User: The target is a DUF402 domain-containing protein from an Anaerolineales bacterium, possibly just one domain of it, and the binder is an 88-residue minibinder.

Target sequence: MRPRATAQSWRIKPMPAQTHALLIAGTYSSQEMQQIALGFIPVDQQDRWFLYFADGWLHVHRSWTGTCIFQLQLTPAEDGGFQTETLIVNRDPAEYRMTDDEYNVALVSYLIDHLLLNRFAELPLPGKMSDADAARHRQHVMGSKPGGSIRLNIVNGQ

Starting binder: HKLSEKEKKEKEARLKAQKASVLKQLKELKDLFGSDMGEGALERENKLDKVRSLAKDPKSTMDQIIAALKELVAAYQKGGFDVTLNVQ

Backbone model:
Amino acid sequence: MRPRATAQSWRIKPMPAQTHALLIAGTYSSQEMQQIALGFIPVDQQDRWFLYFADGWLHVHRSWTGTCIFQLQLTPAEDGGFQTETLIVNRDPAEYRMTDDEYNVALVSYLIDHLLLNRFAELPLPGKMSDADAARHRQHVMGSKPGGSIRLNIVNGQ
Amino acid sequence: HKLSEKEKKEKEARLKAQKASVLKQLKELKDLFGSDMGEGALERENKLDKVRSLAKDPKSTMDQIIAALKELVAAYQKGGFDVTLNVQ
Repeated sequence: MRPRATAQSWRIKPMPAQTHALLIAGTYSSQEMQQIALGFIPVDQQDRWFLYFADGWLHVHRSWTGTCIFQLQLTPAEDGGFQTETLIVNRDPAEYRMTDDEYNVALVSYLIDHLLLNRFAELPLPGKMSDADAARHRQHVMGSKPGGSIRLNIVNGQ
Repeated sequence: HKLSEKEKKEKEARLKAQKASVLKQLKELKDLFGSDMGEGALERENKLDKVRSLAKDPKSTMDQIIAALKELVAAYQKGGFDVTLNVQ
């Protein structure tokens, strides 16, 4: 079982004052919640996210900058599982420029499924994209590429 | 030691070719990662513009361009992109 993430496990920045809150519907079993509560601690430079669960909230950060992108409220349900309630999204354009609610809900759901539950899920796309643009989008968001490296080769007259 | 007119033109042409190669490689970088909407995208765009401006400036040196490229590459690596710099 992976180590449990806490607010002290990685570099983080606070959620800024500029936010957008929405209600989302979703449930997780008690088994799923056990995995969600562990969060996700980046292992190498290709991991782009740091997630930790504390005080009823899943905190979702970009790993490189520590920027808080989402905070998702998870509360106990009567069946022994948990349900989602409020999703808070960063709306400071200097930190996060995606304002599409449908995309952001899909992204947080994808991160939970993929990183915390180790489950196949399709990465959401912010609109229509060519296959090449979709691959580049995946690299920006998740750090896993379907292909894309570049070496800049500069001759300085040595 | 004073360079001849021929040597000055040859050196100038070589520098122009080096700068043109930089501009071509910046275009390749932009084409590969151009849908960048993530955090730090503005910093990466600003540093790319700085390199482009230096490469278009006839007064700039390759040392100035390489220093700016190192900053640009570091900004891309900080964002998780697989970008490296090789200077010969």

What is the site like?

Reply: Target residues I150 to N156 form an extended segment that pairs, backbone to backbone, with binder residues D82 to Q88. Binder side chains cover its hydrophobic I150, L152 and I154. A binder loop also reaches a more polar area that includes target R62, T65, R97 and H140. All structures and effects on binding here come from computation, not experiment. Each variant is built on the best design so far, called the template, and compared with it.

User: What does E39M+K78Y do to the binder?

Reply: Loop residue E39 makes a salt bridge with target R62, hydrogen-bonds to T65 and touches T67, while K78 in binder helix 3 grazes target W64 and T65. Predicted binding is about the same, so the template stays. M39 retains only packing against R62, and Y78 rests on W64. The pose shifts, moving binder F81 from target H140 to P146. The salt bridge may be dispensable here, though paired swaps can mask each other.

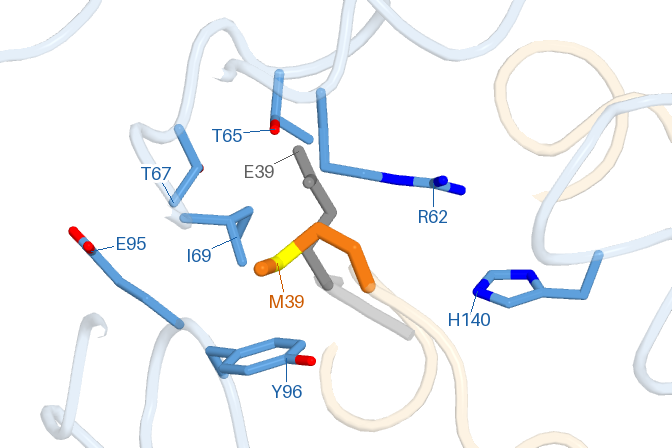
E39M is shown near target R62, T65, T67 and H140, with the old side chain gray, the new one orange and target residues blue. Here and below, any dashes link polar atoms that lie close in one sampled model; some don't hold up in repeat predictions, and the text doesn't count them.

User: What about Q18R?

Reply: Q18, in binder helix 1, hydrogen-bonds to the backbone of target V155. The variant performs much like the template in silico and is not kept. Arginine lies against target V155 and N156 and bonds to the backbone of N156 and G157. These added contacts bring no evident benefit.

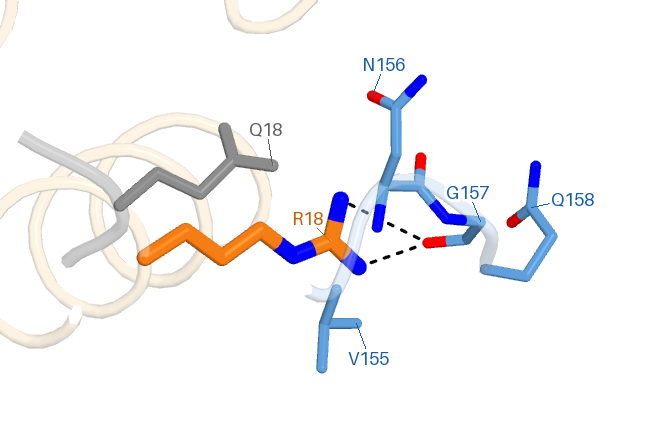
Q18R is shown beside target V155, N156, G157 and Q158.

User: And Q25L, on the same helix?

Reply: Binder Q25 packs against target L152 and N153 and hydrogen-bonds to the N153 backbone. The modelled interaction gets weaker, and the swap is dropped. The variant cannot be placed reliably, so its contacts are unknown. Leucine's side chain cannot hydrogen-bond, which suggests that the glutamine amide helps hold the target strand.

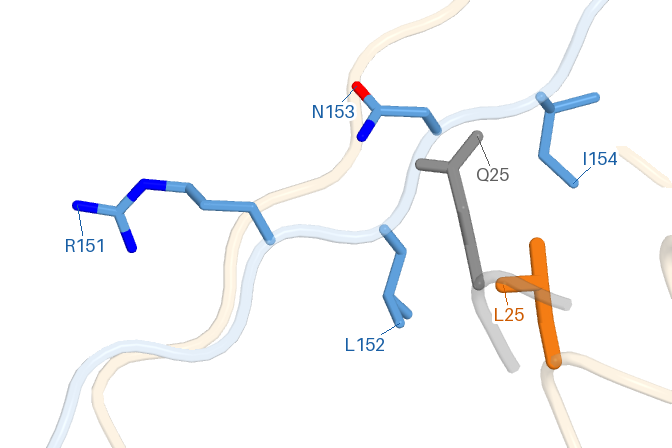
Q25L appears with target R151, L152, N153 and I154.

User: How does K78Y fare alone?

Reply: Binder K78 only brushes target W64 and T65. Predicted binding is essentially unchanged, and lysine stays. Tyrosine again packs against W64, apparently to little effect. That makes it less likely that it hides a large cost of E39M in the paired variant.

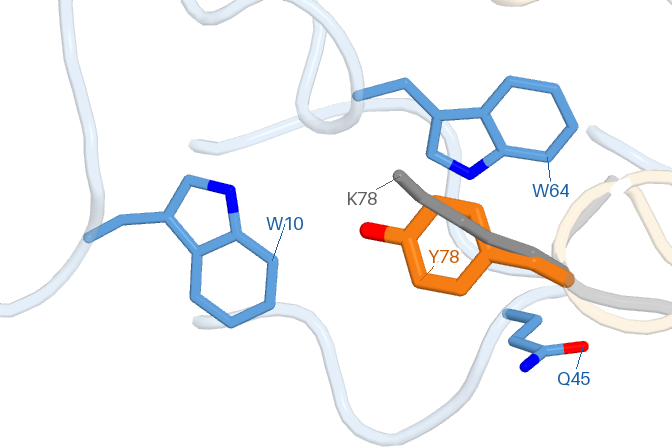
K78Y is shown with target W10, Q45 and W64, the old binder overlaid on the new pose.

User: What happens with V87I?

Reply: V87, on the binder strand, has marginal contact with target I154 and N156. The variant ties with the template in silico and is set aside. Isoleucine touches the same pair just as lightly, so its extra carbon probably buries little surface.

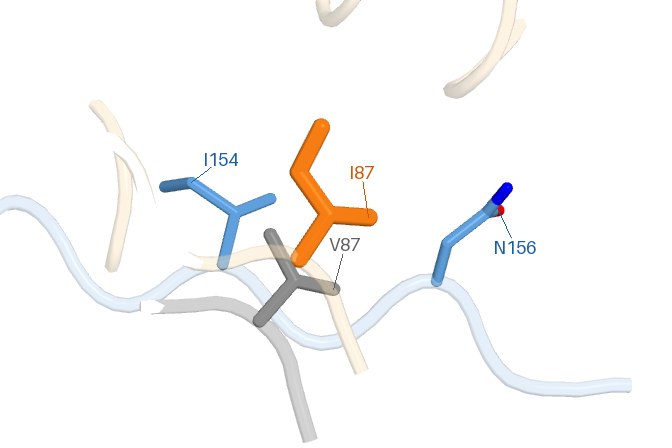
V87I is drawn next to target I154 and N156.

User: What does F81Y do?

Reply: F81, in the loop before the binder strand, rests on target H140. The modelled interaction holds about level, leaving the template as it is. Tyrosine has no consistent target contact, which suggests that this ring's packing contributes little in the current template.

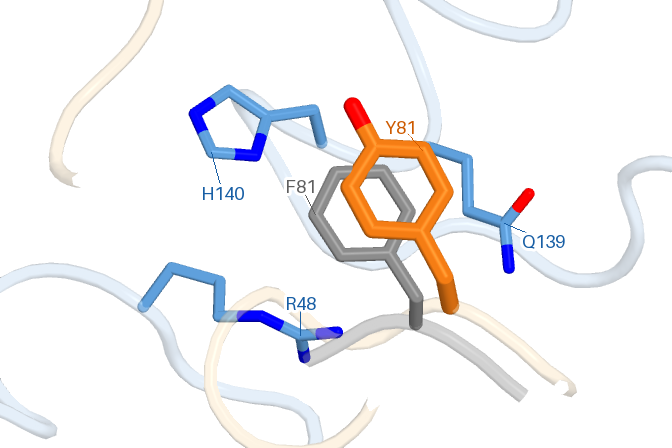
F81Y appears alongside target R48, Q139 and H140.

User: How about L32G?

Reply: L32, at the end of binder helix 1, packs against target G148, S149 and I150. Predicted binding is stronger, and this variant becomes the template. The G32 backbone hydrogen-bonds to target R136. Binder E39 gains packing with target I69 and a backbone hydrogen bond to H140, and binder G40 pairs its backbone with target E95. Meanwhile, binder V83 and N86 lose packing against target I150 and R151, respectively. Glycine's small size and backbone freedom may let the following loop settle more closely onto the target.

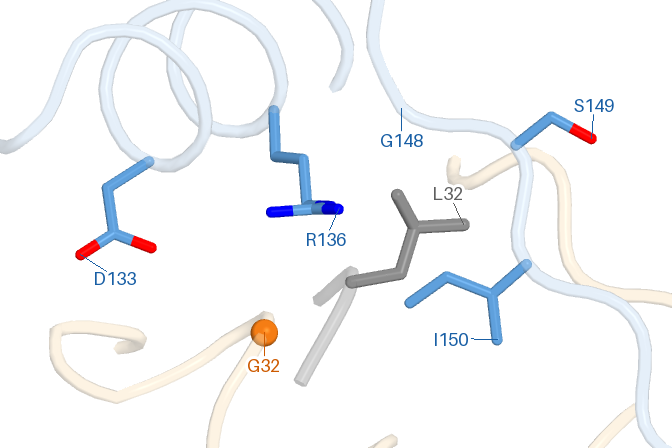
L32G is shown with target D133, R136, G148, S149 and I150.

User: What comes of M37T+V83L?

Reply: Binder loop residue M37 packs against target R97 and M98 and shares backbone hydrogen bonds with both, while V83 on the binder strand now only grazes target I150. The pair underperforms in silico and is discarded. L83 reaches target I150 and L152, but T37 holds no stable contact. The pose shifts, and binder F33 loses its packing on target R136, as does binder E39 on R62, along with that salt bridge. Short, branched threonine may suit the loop poorly, but neither swap is isolated.

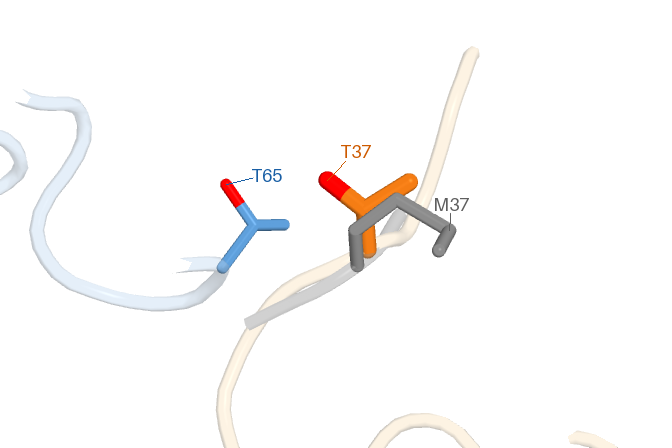
M37T is drawn with target T65, the old binder superimposed on the new pose.

User: And F33L?

Reply: F33, in the binder loop, lies against target R136 and I150. Predicted binding is far weaker, so phenylalanine stays. No dependable pose emerges for the variant. A flat ring can offer a broad face to arginine and to aliphatic side chains, and leucine probably cannot fill that role.

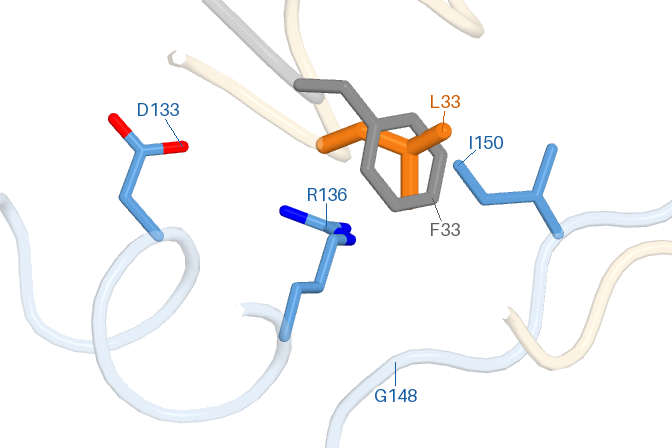
F33L is laid onto the earlier design's pose, near target D133, R136, G148 and I150.

User: What does V73T change?

Reply: V73, in binder helix 3, makes only glancing contact with target L152. With threonine the modelled interaction gets weaker, and the swap is rejected. The variant's placement is uncertain, and so faint a contact hardly explains the result. Since the two side chains have similar shapes, the hydroxyl may be disturbing hydrophobic packing, perhaps within the binder itself.

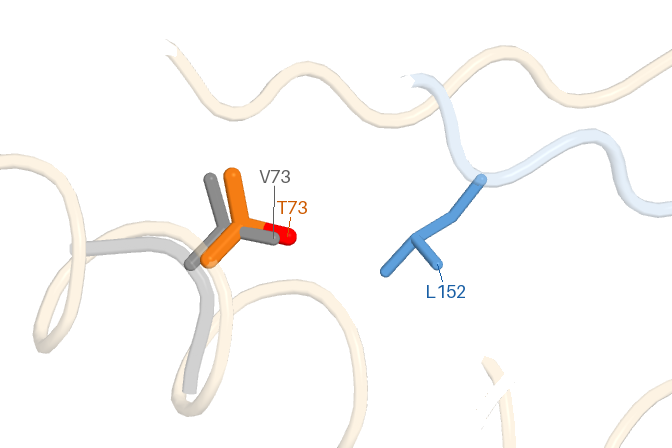
V73T is shown beside target L152.

User: How does E45D+F81W compare?

Reply: E45, in binder helix 2, forms a salt bridge with target R97, and binder F81 sits on target H140. This variant underperforms the template in silico and is not carried forward. D45 keeps the salt bridge, while W81 packs against target R136, Q139 and H140 and hydrogen-bonds to the R136 backbone. The contacts do not account for the decline, and either swap could be responsible.

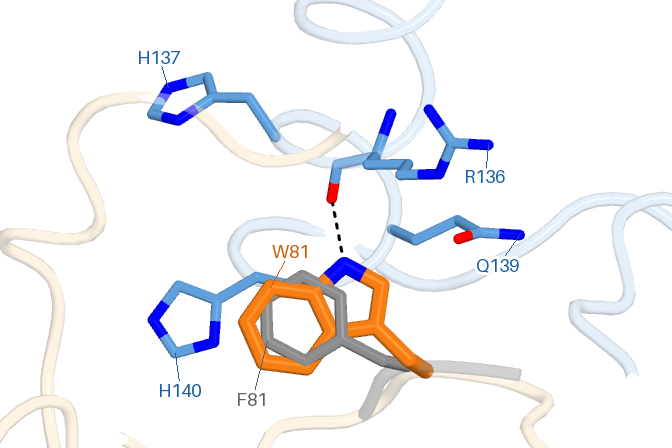
F81W appears with target R136, H137, Q139 and H140.

User: What about V83M?

Reply: Binder V83 scarcely reaches target I150. The modelled interaction gets stronger, so M83 joins G32 in the template. Methionine packs against I150, while binder F33 loses its contact with that residue and binder E39 loses a hydrogen bond to target T67. A longer, flexible side chain plausibly closes a gap that valine leaves. Leucine also reaches I150 from here, but its pairing with M37T obscures its own effect.

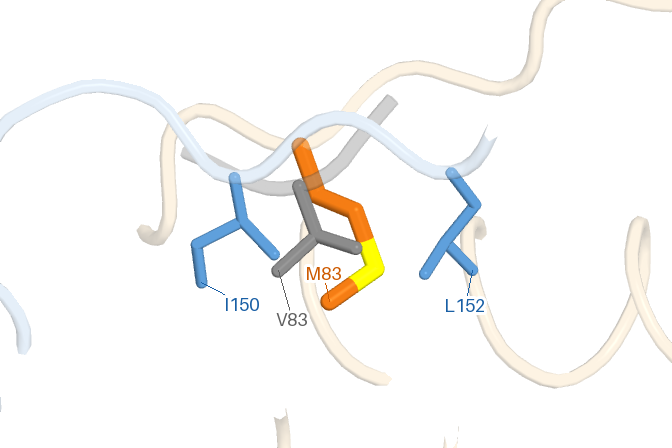
V83M is drawn with target I150 and L152.

User: What does F33L do on this template?

Reply: Binder F33 now packs against target D133 and R136. Once again predicted binding is much weaker, and the swap is dropped. The variant has no trustworthy placement. A large loss on both templates suggests that the ring matters even without touching target I150, perhaps through R136, its partner in both.

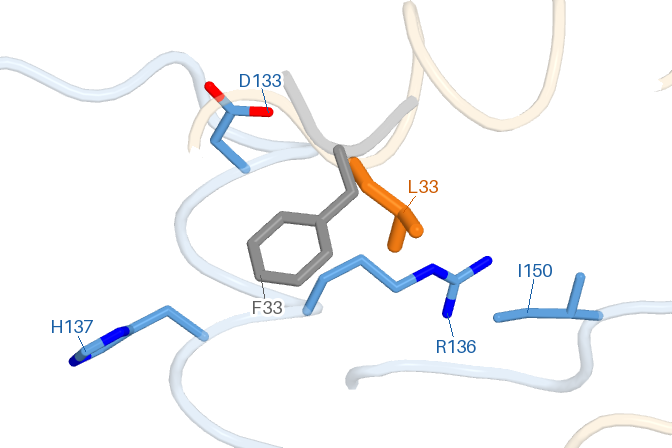
F33L is overlaid on the earlier design's pose, with target D133, R136, H137 and I150.

User: And M37F?

Reply: Binder M37 still holds target R97 and M98 through packing and backbone hydrogen bonds. The variant underperforms by a wide margin in silico, so the template stands. Its pose is too uncertain to read contacts from. A bulky, rigid ring may obstruct the close approach that backbone pairing needs. Together with the threonine variant, this hints at a preference for a flexible, unbranched chain.

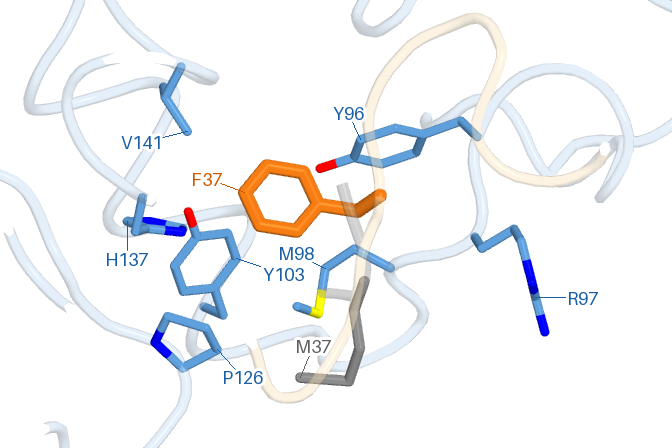
M37F is shown among target residues including Y96, R97, M98 and Y103.

User: What is the effect of S35N?

Reply: S35, in the binder loop, lightly touches target M129. Predicted binding hardly moves, and serine is retained. Asparagine finds no lasting partner on the target, so this side chain probably adds little to the interface.

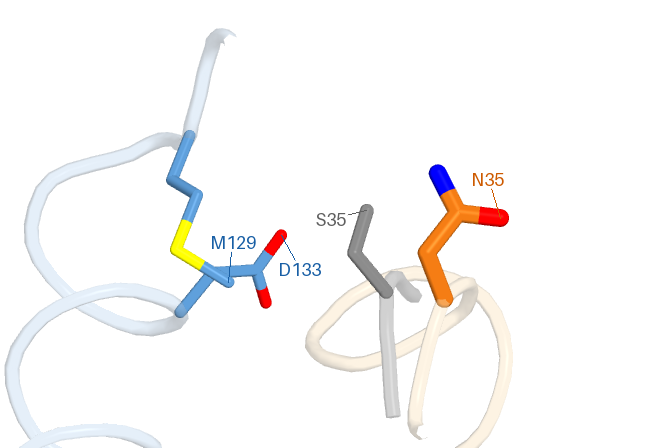
S35N appears near target M129 and D133.

User: How does L42V+K78D fare?

Reply: L42, in binder helix 2, packs against target A94, and in this template binder K78 rests on target T65. The modelled interaction gets far weaker, and neither swap is kept. No reliable arrangement of the complex emerges. Valine shortens the reach toward A94, aspartate reverses a charge, and both tend to suit helices less than the residues they replace. Any of these could contribute, and the pair cannot separate them.

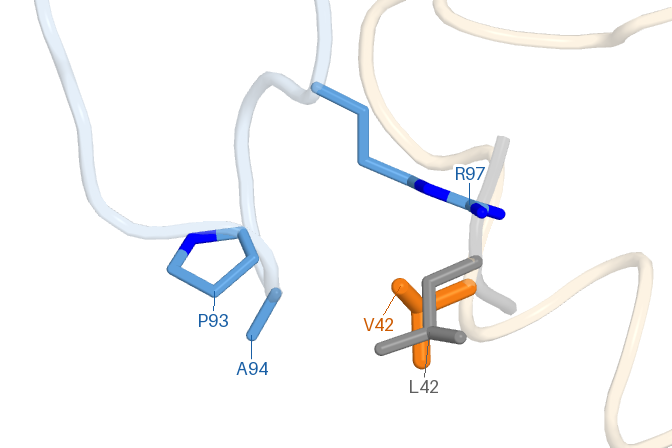
L42V is drawn with target P93, A94 and R97.

User: What happens with Q18R+M37K?

Reply: Binder Q18 hydrogen-bonds to the backbone of target V155, and binder M37 packs and pairs with target R97 and M98. The variant outperforms the template in silico and replaces it. R18 lies against target V155 and N156 and bonds to the G157 backbone. K37 preserves methionine's packing and backbone bonds, and binder E39 regains its hydrogen bond to target T67. Lysine fits the idea of a flexible, unbranched chain at position 37. Q18R alone makes little difference on the starting design, but the template has since changed, so neither swap can take sole credit.

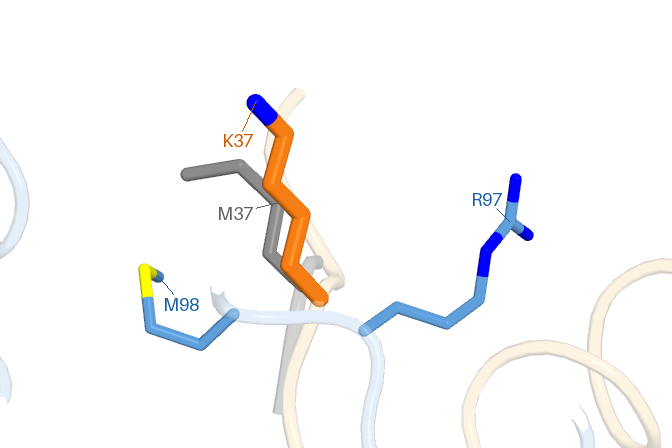
M37K is shown beside target R97 and M98.

User: Which design comes out best overall?

Reply: It is the one carrying Q18R+L32G+M37K+V83M. Its predicted binding is far stronger than the starting design's, and its interface is modelled with confidence.

Final binder: HKLSEKEKKEKEARLKARKASVLKQLKELKDGFGSDKGEGALERENKLDKVRSLAKDPKSTMDQIIAALKELVAAYQKGGFDMTLNVQ

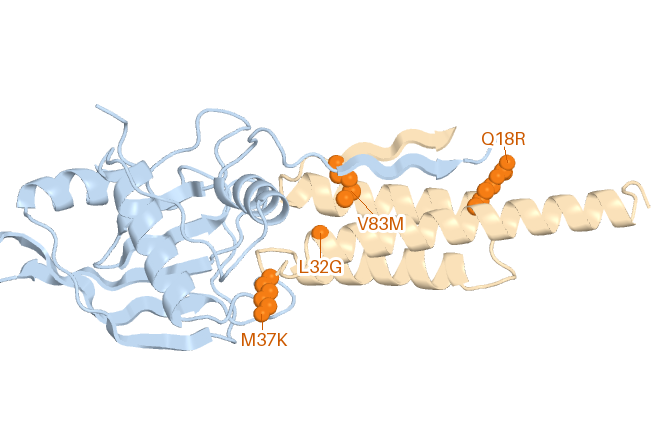
The whole final complex is shown with the target pale blue, the binder pale orange and the side chains that differ from the start as orange spheres.

User: What does this target want from a binder?

Reply: The predictions favor a binder strand whose residues 82, 84, 86 and 88 pair with the target backbone from I150 to G157. Hydrophobic side chains flank that pairing: binder L29 and the long M83 on target I150, binder L85 on target L152, and binder I66 and L69 on target I154. Hydrogen-bonding side chains at binder positions 25 and 18 reach the same stretch of backbone, with glutamine preferred over leucine at 25.

They also favor a loop that fits closely against the polar area. That means glycine at binder position 32, an aromatic ring at 33 against target R136, and a long, unbranched side chain at 37 alongside target R97 and M98. Binder L42 and E45 add packing and a salt bridge around target R97. Binder E39 is well connected but appears replaceable in the starting design, and modest swaps at binder positions 35, 81 and 87 change little.

The swaps to avoid, by these predictions, are leucine at 25 or 33, phenylalanine at 37 and polar threonine at 73. M37T+V83L, E45D+F81W and L42V+K78D are disfavored as pairs. Extra contacts alone are a poor guide, since the modelled gains come with the backbone pairing of both strand and loop in place.